Substitutions in a nanobody against a PucR family regulator

The surface that the nanobody covered was a helical face and an adjoining loop of a PucR family transcriptional regulator from Actinomycetes. Every structure and binding effect described here was computed, and none was measured.

Target sequence: MSPSKDLLRTAEVFLDAGGVASIAAAHLHVHRTTLYYRLSRITETTGLDLQDGLDRLTLHLAIKAAKVCGYL

Starting nanobody: QVQLVESGGGLVQPGGSLRLSCVASGFTLSSYTVNWFRQAPGKEREFVAGVYGRQGATYYADSVKGRFTVSRDDAKNTVYLQMNSLKPEDTGVYYCKRLGSRGFGDLWGQGTQVTVSS

Modelled complex:
Amino acid sequence: MSPSKDLLRTAEVFLDAGGVASIAAAHLHVHRTTLYYRLSRITETTGLDLQDGLDRLTLHLAIKAAKVCGYL
Amino acid sequence: QVQLVESGGGLVQPGGSLRLSCVASGFTLSSYTVNWFRQAPGKEREFVAGVYGRQGATYYADSVKGRFTVSRDDAKNTVYLQMNSLKPEDTGVYYCKRLGSRGFGDLWGQGTQVTVSS
Repeated sequence: MSPSKDLLRTAEVFLDAGGVASIAAAHLHVHRTTLYYRLSRITETTGLDLQDGLDRLTLHLAIKAAKVCGYL
Repeated sequence: QVQLVESGGGLVQPGGSLRLSCVASGFTLSSYTVNWFRQAPGKEREFVAGVYGRQGATYYADSVKGRFTVSRDDAKNTVYLQMNSLKPEDTGVYYCKRLGSRGFGDLWGQGTQVTVSS
């Protein structure tokens, strides 16, 4: 899986899990340290802090909208 | 004014140790994710290690796992990178980066030189 697709899937899984790292890491079958690295990469790419509720909403909505529109 | 200032670099023999500091001013560092990067001459910056947000979980590039430790001292508004068992391939300029948040962009430090040579 390409790095961009890994990051997108990670973002969606994390956000679908309500921002609960342990649940997201388990679902993704990765160690928590891998999850946190990926979350930092998502922030670097998007400028959105996944600790912030409004930034979470922005990214979560963008991902879901992109799926509905057929871009993902 | 907001800034990050790295220090603690220097010349060290292979197998040696250095501790880098990244001191923040103008903002509270513990609220942000901070990543360390390094850049060797003629190469792109590469990720080294980081500390995630307020909770402070740490993560490392495979090339430094077990040798480097990142930590944060909230009282001193500082993130550290303890580098042990240094190798010549660790040579480069080390930068700390505060990742952006809503309304605030990425912030880079000026860098500190680490040279590992016999």

Numbering ran sequentially along each chain, without an antibody scheme. The target's helical face presented Y36, Y37, L39, S40, T43 and E44, its loop G47 and D49 through D52, and the next helix D55. Each variant carried one substitution in the binder and was compared with the parent, the best design up to that point.

1. We began with G to V at position 53 in CDR2, where glycine only grazed the target's Q51. Given valine, the variant was expected to fall far short of the parent in binding. It found no reliable placement, perhaps because this turn needed glycine's small size or backbone freedom.

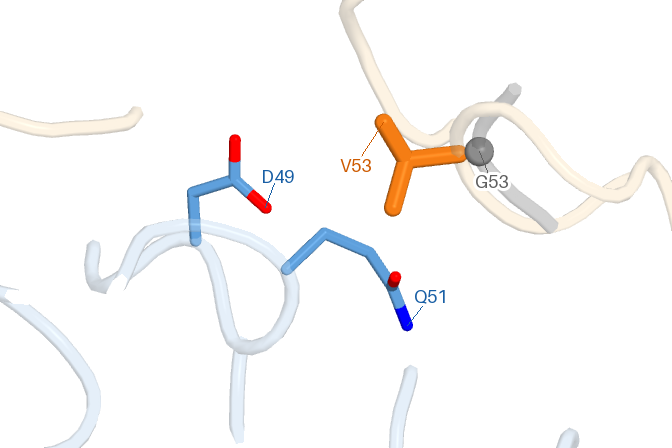
G to V at position 53 near target D49 and Q51, with the old side chain gray, the new one orange and target residues blue. Each close-up shows one of several predicted models, with close polar atoms joined by dashes; a bond that most other predictions lack is treated as absent in the text.

2. Next came Y to K at position 59 in CDR2, whose ring lay against the target's Y36, Y37 and S40. Swapping in lysine was predicted to leave a far weaker binder. The model could not settle on a complex. A flexible, charged chain was probably a poor partner for the target's aromatic rings.

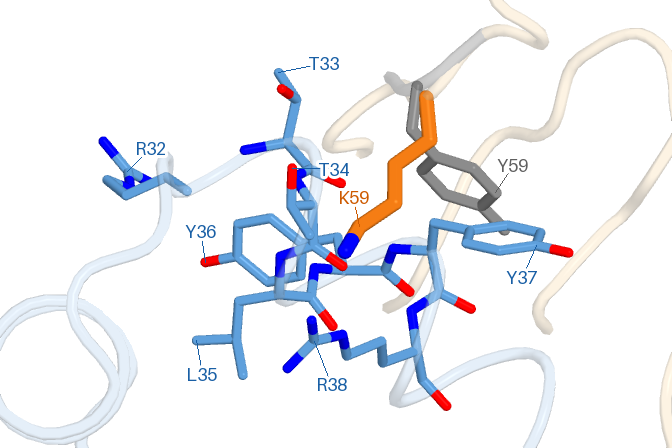
Y to K at position 59, laid onto the parent's pose, with target T33, Y36 and Y37.

3. Y to W at position 52 enlarged a CDR2 ring that met the target's Y36, L39, S40 and Q51. The variant was predicted to bind much less tightly than the parent. Tryptophan kept Y36, L39 and Q51 but left S40, suggesting that the larger ring sat differently in a site suited to tyrosine.

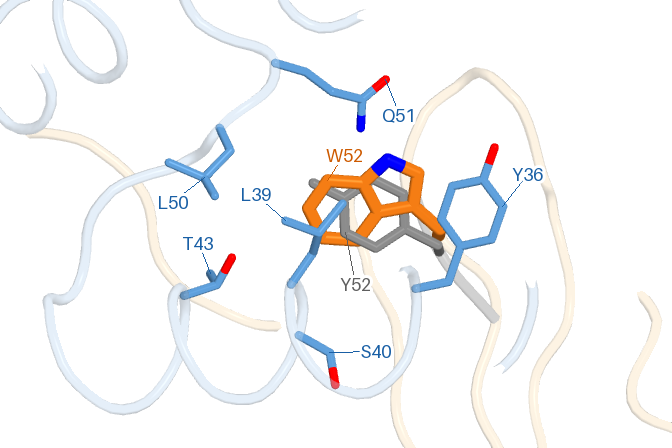
Y to W at position 52, with target Y36, L39, S40 and Q51.

4. In CDR3, R to M at position 102 replaced a residue that held the target's D55 by a salt bridge and a backbone hydrogen bond. With methionine, expected binding fell far below the parent's. No dependable arrangement emerged, plausibly because a positive charge was needed beside the target's acidic D52 and D55.

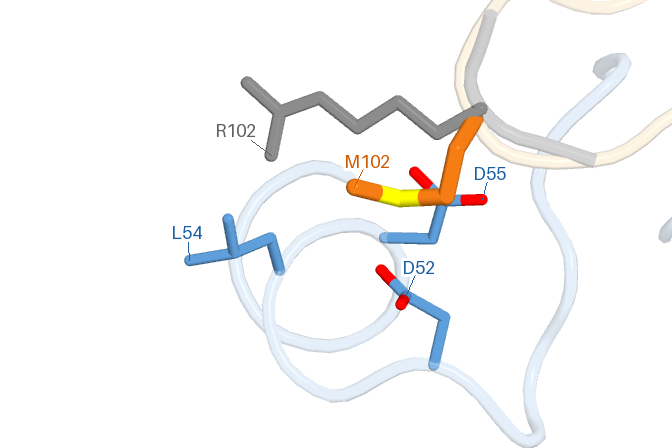
R to M at position 102, laid onto the parent's pose, with target D52, L54 and D55.

5. Y to D at position 52 exchanged the ring against the target's Y36, L39, S40 and Q51 for a short acid. Aspartate left a much weaker binder in the prediction. Its placement was uncertain, and burying a charge beside L39 while giving up the ring was probably costly.

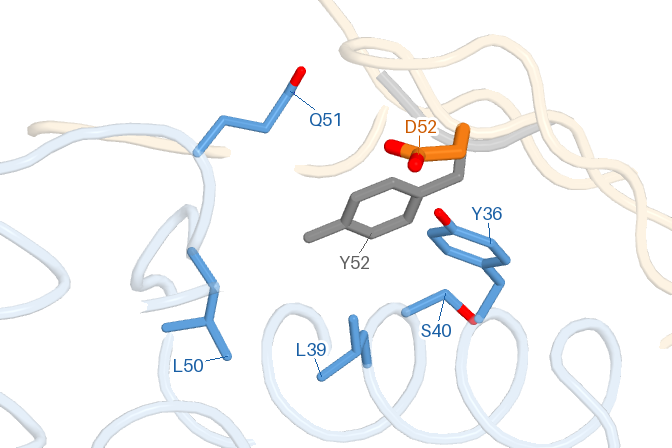
Y to D at position 52, laid onto the parent's pose, with target Y36, L39 and Q51.

6. L to Y at position 99 altered a CDR3 residue resting on the target's S40, T43 and E44. This variant was modelled as binding less tightly than the parent. Tyrosine retained S40 and E44 but missed T43. A flat ring may have followed the helix surface less well than leucine.

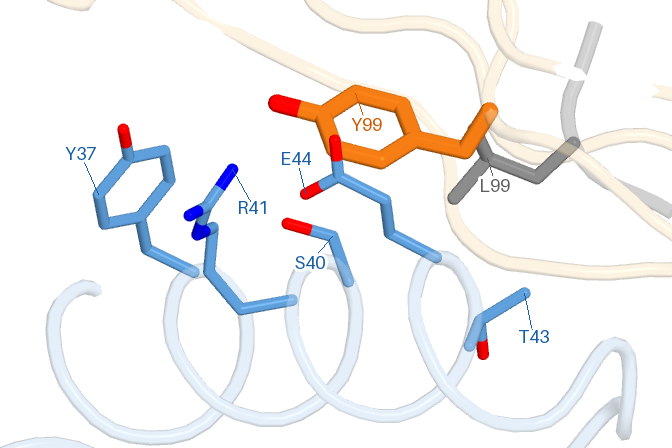
L to Y at position 99, with target S40, T43 and E44.

7. Y to I at position 52 put an aliphatic chain where tyrosine had touched the target's Y36, L39, S40 and Q51. Given isoleucine, the variant was expected to trail the parent badly. There was no trustworthy complex, so hydrophobicity apparently could not replace the ring's shape and reach.

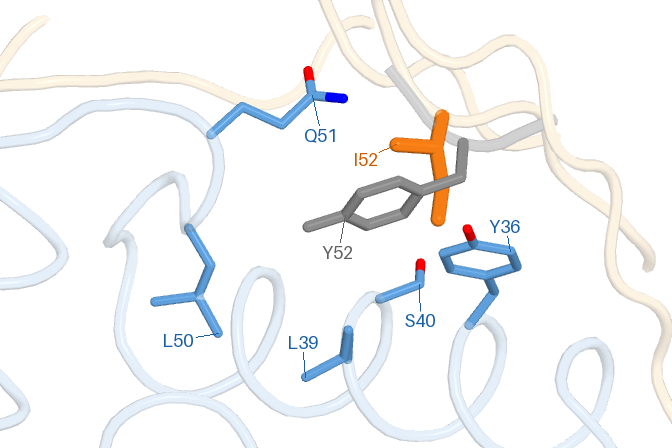
Y to I at position 52, with target Y36, L39, S40 and Q51.

8. Y to W at position 59 offered a larger ring to the target's Y36, Y37 and S40, which tyrosine had covered. Swapping in tryptophan was computed to weaken binding greatly. As with lysine, the binder had no clear placement, suggesting that size and shape mattered here beyond aromatic character.

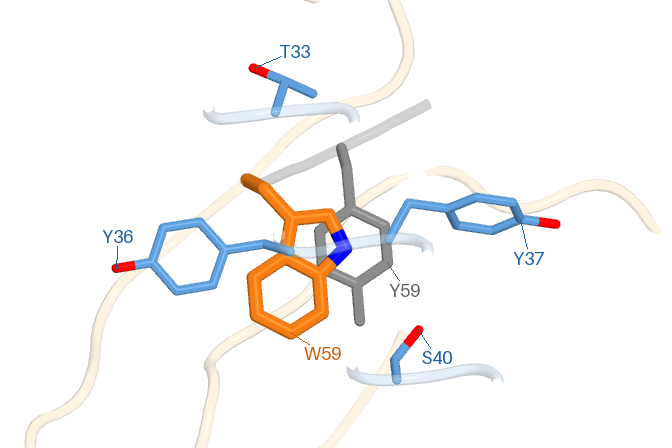
Y to W at position 59, with target T33, Y36, Y37 and S40.

9. Y to S at position 52 kept a hydroxyl but removed the ring that contacted the target's Y36, L39, S40 and Q51. The variant was predicted to bind far less tightly than the parent. No convincing complex formed, probably because serine was too short to fill the space.

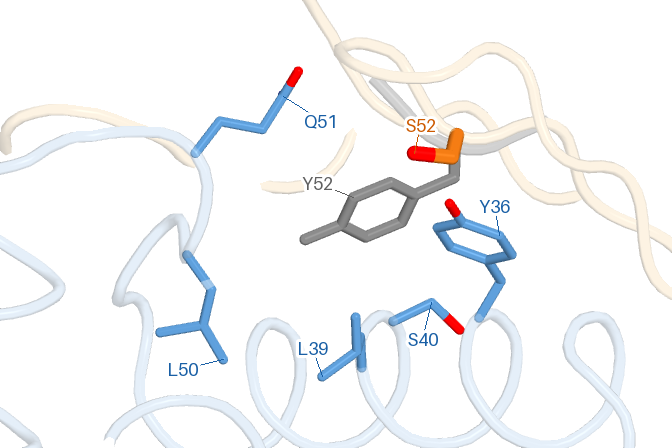
Y to S at position 52, laid onto the parent's pose, with target Y36, L39 and Q51.

10. F to Y at position 104 added a hydroxyl to a CDR3 ring with no lasting target contact. Given tyrosine, the variant was expected to surpass the parent in binding, and it became the new parent. Y104 brushed the target's D49, and the binder's N35 gained a hydrogen bond to the target's E44. The hydroxyl may have suited that polar edge, though so light a contact hardly explained the gain.

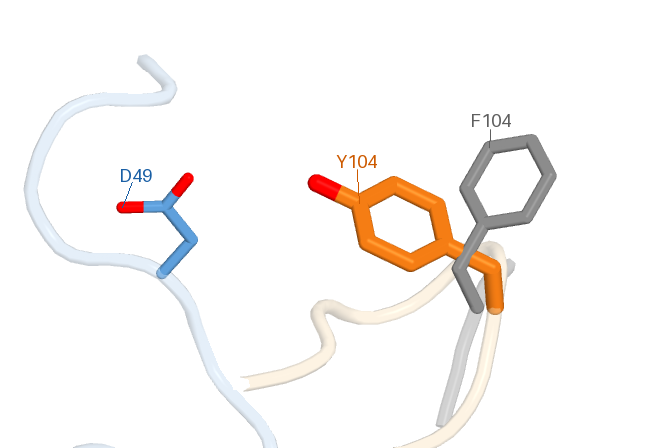
F to Y at position 104, with target D49.

11. Q to L at position 55 in CDR2 replaced an amide that lay against the target's Y36 and hydrogen bonded to it. Leucine was predicted to leave a far weaker binder. It lost Y36 and only skimmed Q51. The binder's R102 settled against D55, but hydrogen bonds from its S31 backbone to Q51 and its N35 to E44 disappeared. Leucine's shape probably fitted poorly beside Y36.

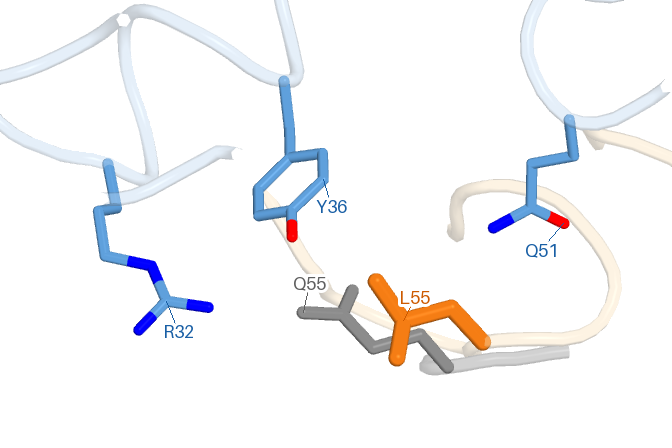
Q to L at position 55, with target R32, Y36 and Q51.

12. L to G at position 99 removed the side chain covering the target's S40, T43 and E44. The variant was computed to bind much less tightly than the parent. Glycine made no persistent contact. The binder's N35 and Y52 found new hydrogen bonds, while its S31 released Q51 and its Q55 released Y36. The emptied space seemed to have unsettled the wider interface.

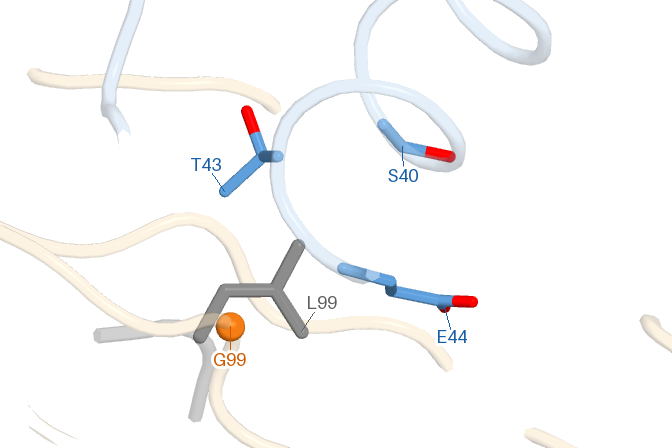
L to G at position 99, with target S40, T43 and E44.

13. N to I at position 35 in CDR1 replaced the hydrogen bond partner of the target's E44. With isoleucine, the variant was expected to fall well behind the parent, by a large margin. I35 scarcely reached S40, and although the binder's Y59 gained T33, its R102 lost the backbone bond to D55. A small polar residue probably suited the neighborhood of S40 and E44 better.

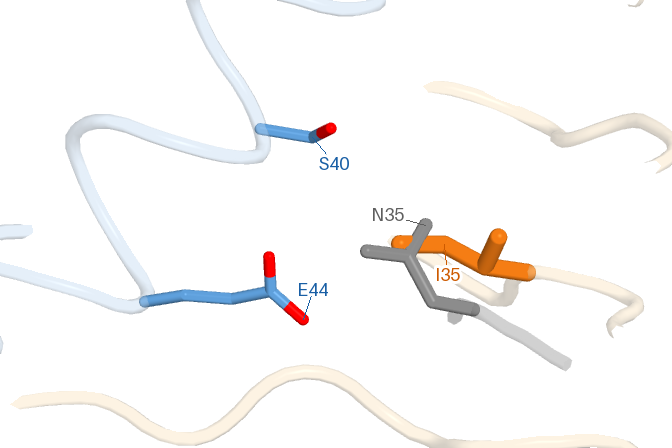
N to I at position 35, with target S40 and E44.

14. L to I at position 99 moved the branch point of the side chain on the target's S40, T43 and E44. Swapping in isoleucine gave a weaker predicted binder. It kept T43 and E44 but lost S40, and the nanobody shifted. Its N35 and Y52 formed new hydrogen bonds, while the S31 and R54 backbones let go of Q51. Even an isomer apparently altered the seating.

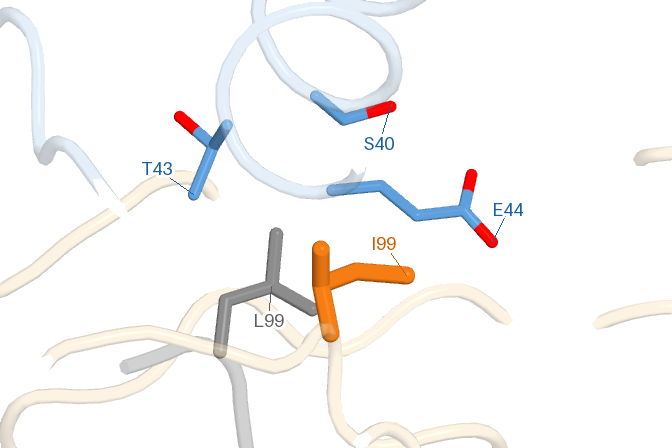
L to I at position 99, with target S40, T43 and E44.

15. L to F at position 99 presented a nonpolar ring to leucine's partners, the target's S40, T43 and E44. The variant was predicted to bind less tightly than the parent. Phenylalanine touched the same residues, but the binder's bonds from N35 to E44 and the R102 backbone to D55 vanished, despite new contacts with T33 and D55. Its bulk may have displaced its neighbors.

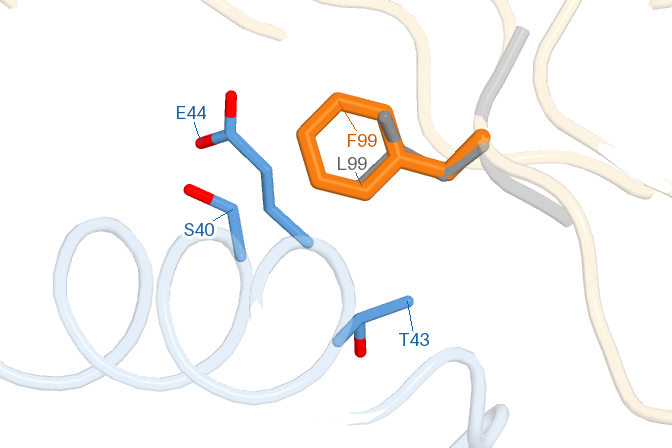
L to F at position 99, with target S40, T43 and E44.

16. K to Y at position 97 changed a CDR3 lysine that formed a salt bridge with the target's E44 at the start but only lightly touched it in this parent. Given tyrosine, expected binding dropped far below the parent's. The complex was left undefined. Lost charge pairing, added bulk or both could have been responsible.

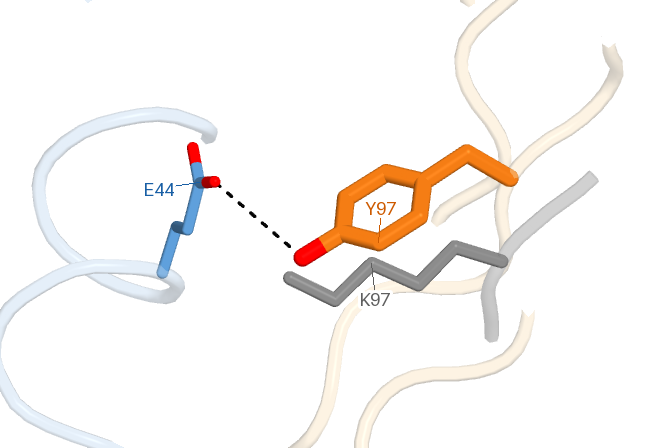
K to Y at position 97, with target E44.

17. G to P at position 100 constrained CDR3 where glycine had skimmed the target's T43, G47 and D49. Swapping in proline was predicted to give a stronger binder, and this variant became the parent. Proline nestled against G47, and the binder's S101 hydrogen bonded to D49. Elsewhere in the binder, N35 switched from E44 to S40, Y59 gained T33, S31 lost Q51 and Y52 lost S40. The ring plausibly added contact surface while steadying the loop.

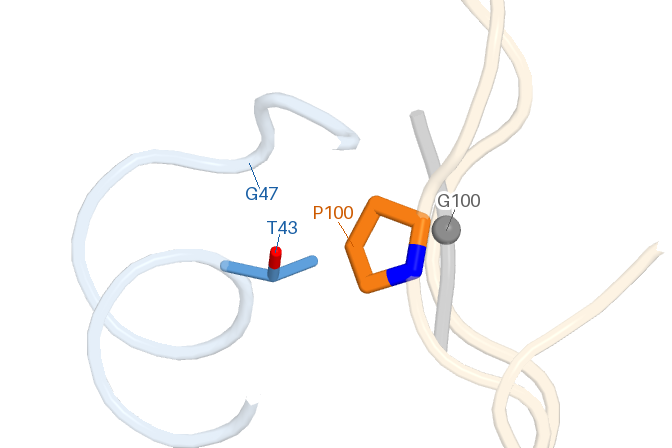
G to P at position 100, with target T43 and G47.

18. Q to V at position 55 shortened the residue that touched and hydrogen bonded to the target's Y36. The variant was expected to bind more tightly than the parent and was kept. Valine stayed against Y36 without a hydrogen bond. The binder's S31 regained Q51 and its Y52 regained S40, while Y59 left T33. Compact valine apparently fitted against the ring where the longer leucine had not.

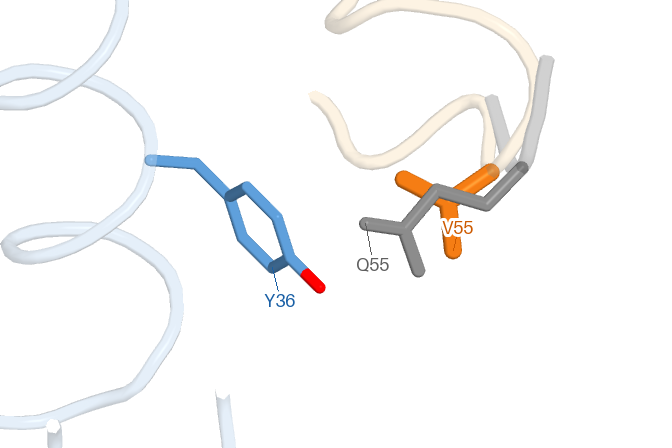
Q to V at position 55, with target Y36.

That variant was the best overall, combining F to Y at position 104, G to P at position 100 and Q to V at position 55. It had a confidently modelled interface and was predicted to bind far better than the starting nanobody.

Final nanobody: QVQLVESGGGLVQPGGSLRLSCVASGFTLSSYTVNWFRQAPGKEREFVAGVYGRVGATYYADSVKGRFTVSRDDAKNTVYLQMNSLKPEDTGVYYCKRLPSRGYGDLWGQGTQVTVSS

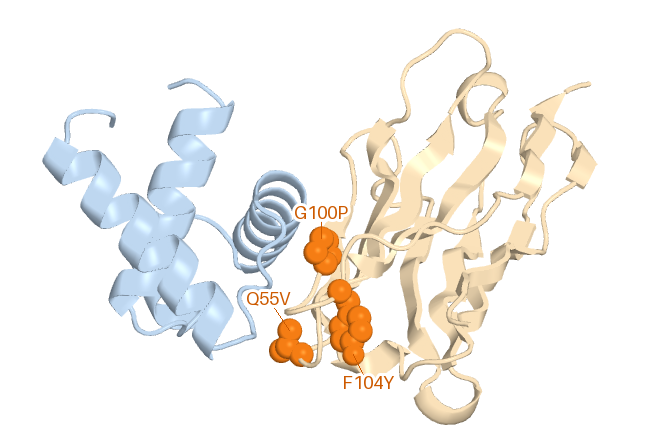
The final complex, with the target pale blue, the binder pale orange and the changed side chains as orange spheres.

The predictions favored close-fitting side chains along the target's helix. The binder's Y52 and Y59 covered Y36 and its neighbors, and its L99 lay across S40, T43 and E44. Compact V55 suited Y36, and P100 suited T43 and G47. The binder's A57 on Y36, F47 on Y37, S101 bond to D49, and S31 and R54 backbone bonds to Q51 also contributed contacts, though those positions were never varied.

Around the target's acidic residues, the predictions favored K97 opposite E44 and R102 near D52 and D55, although the latter's salt bridge was not evident in the final model. They also preferred polar N35, glycine at 53 and tyrosine at 104. They argued against replacing the tyrosines at 52 and 59, even with tryptophan, against rings, glycine or isoleucine at 99, against leucine at 55, and against removing either positive charge.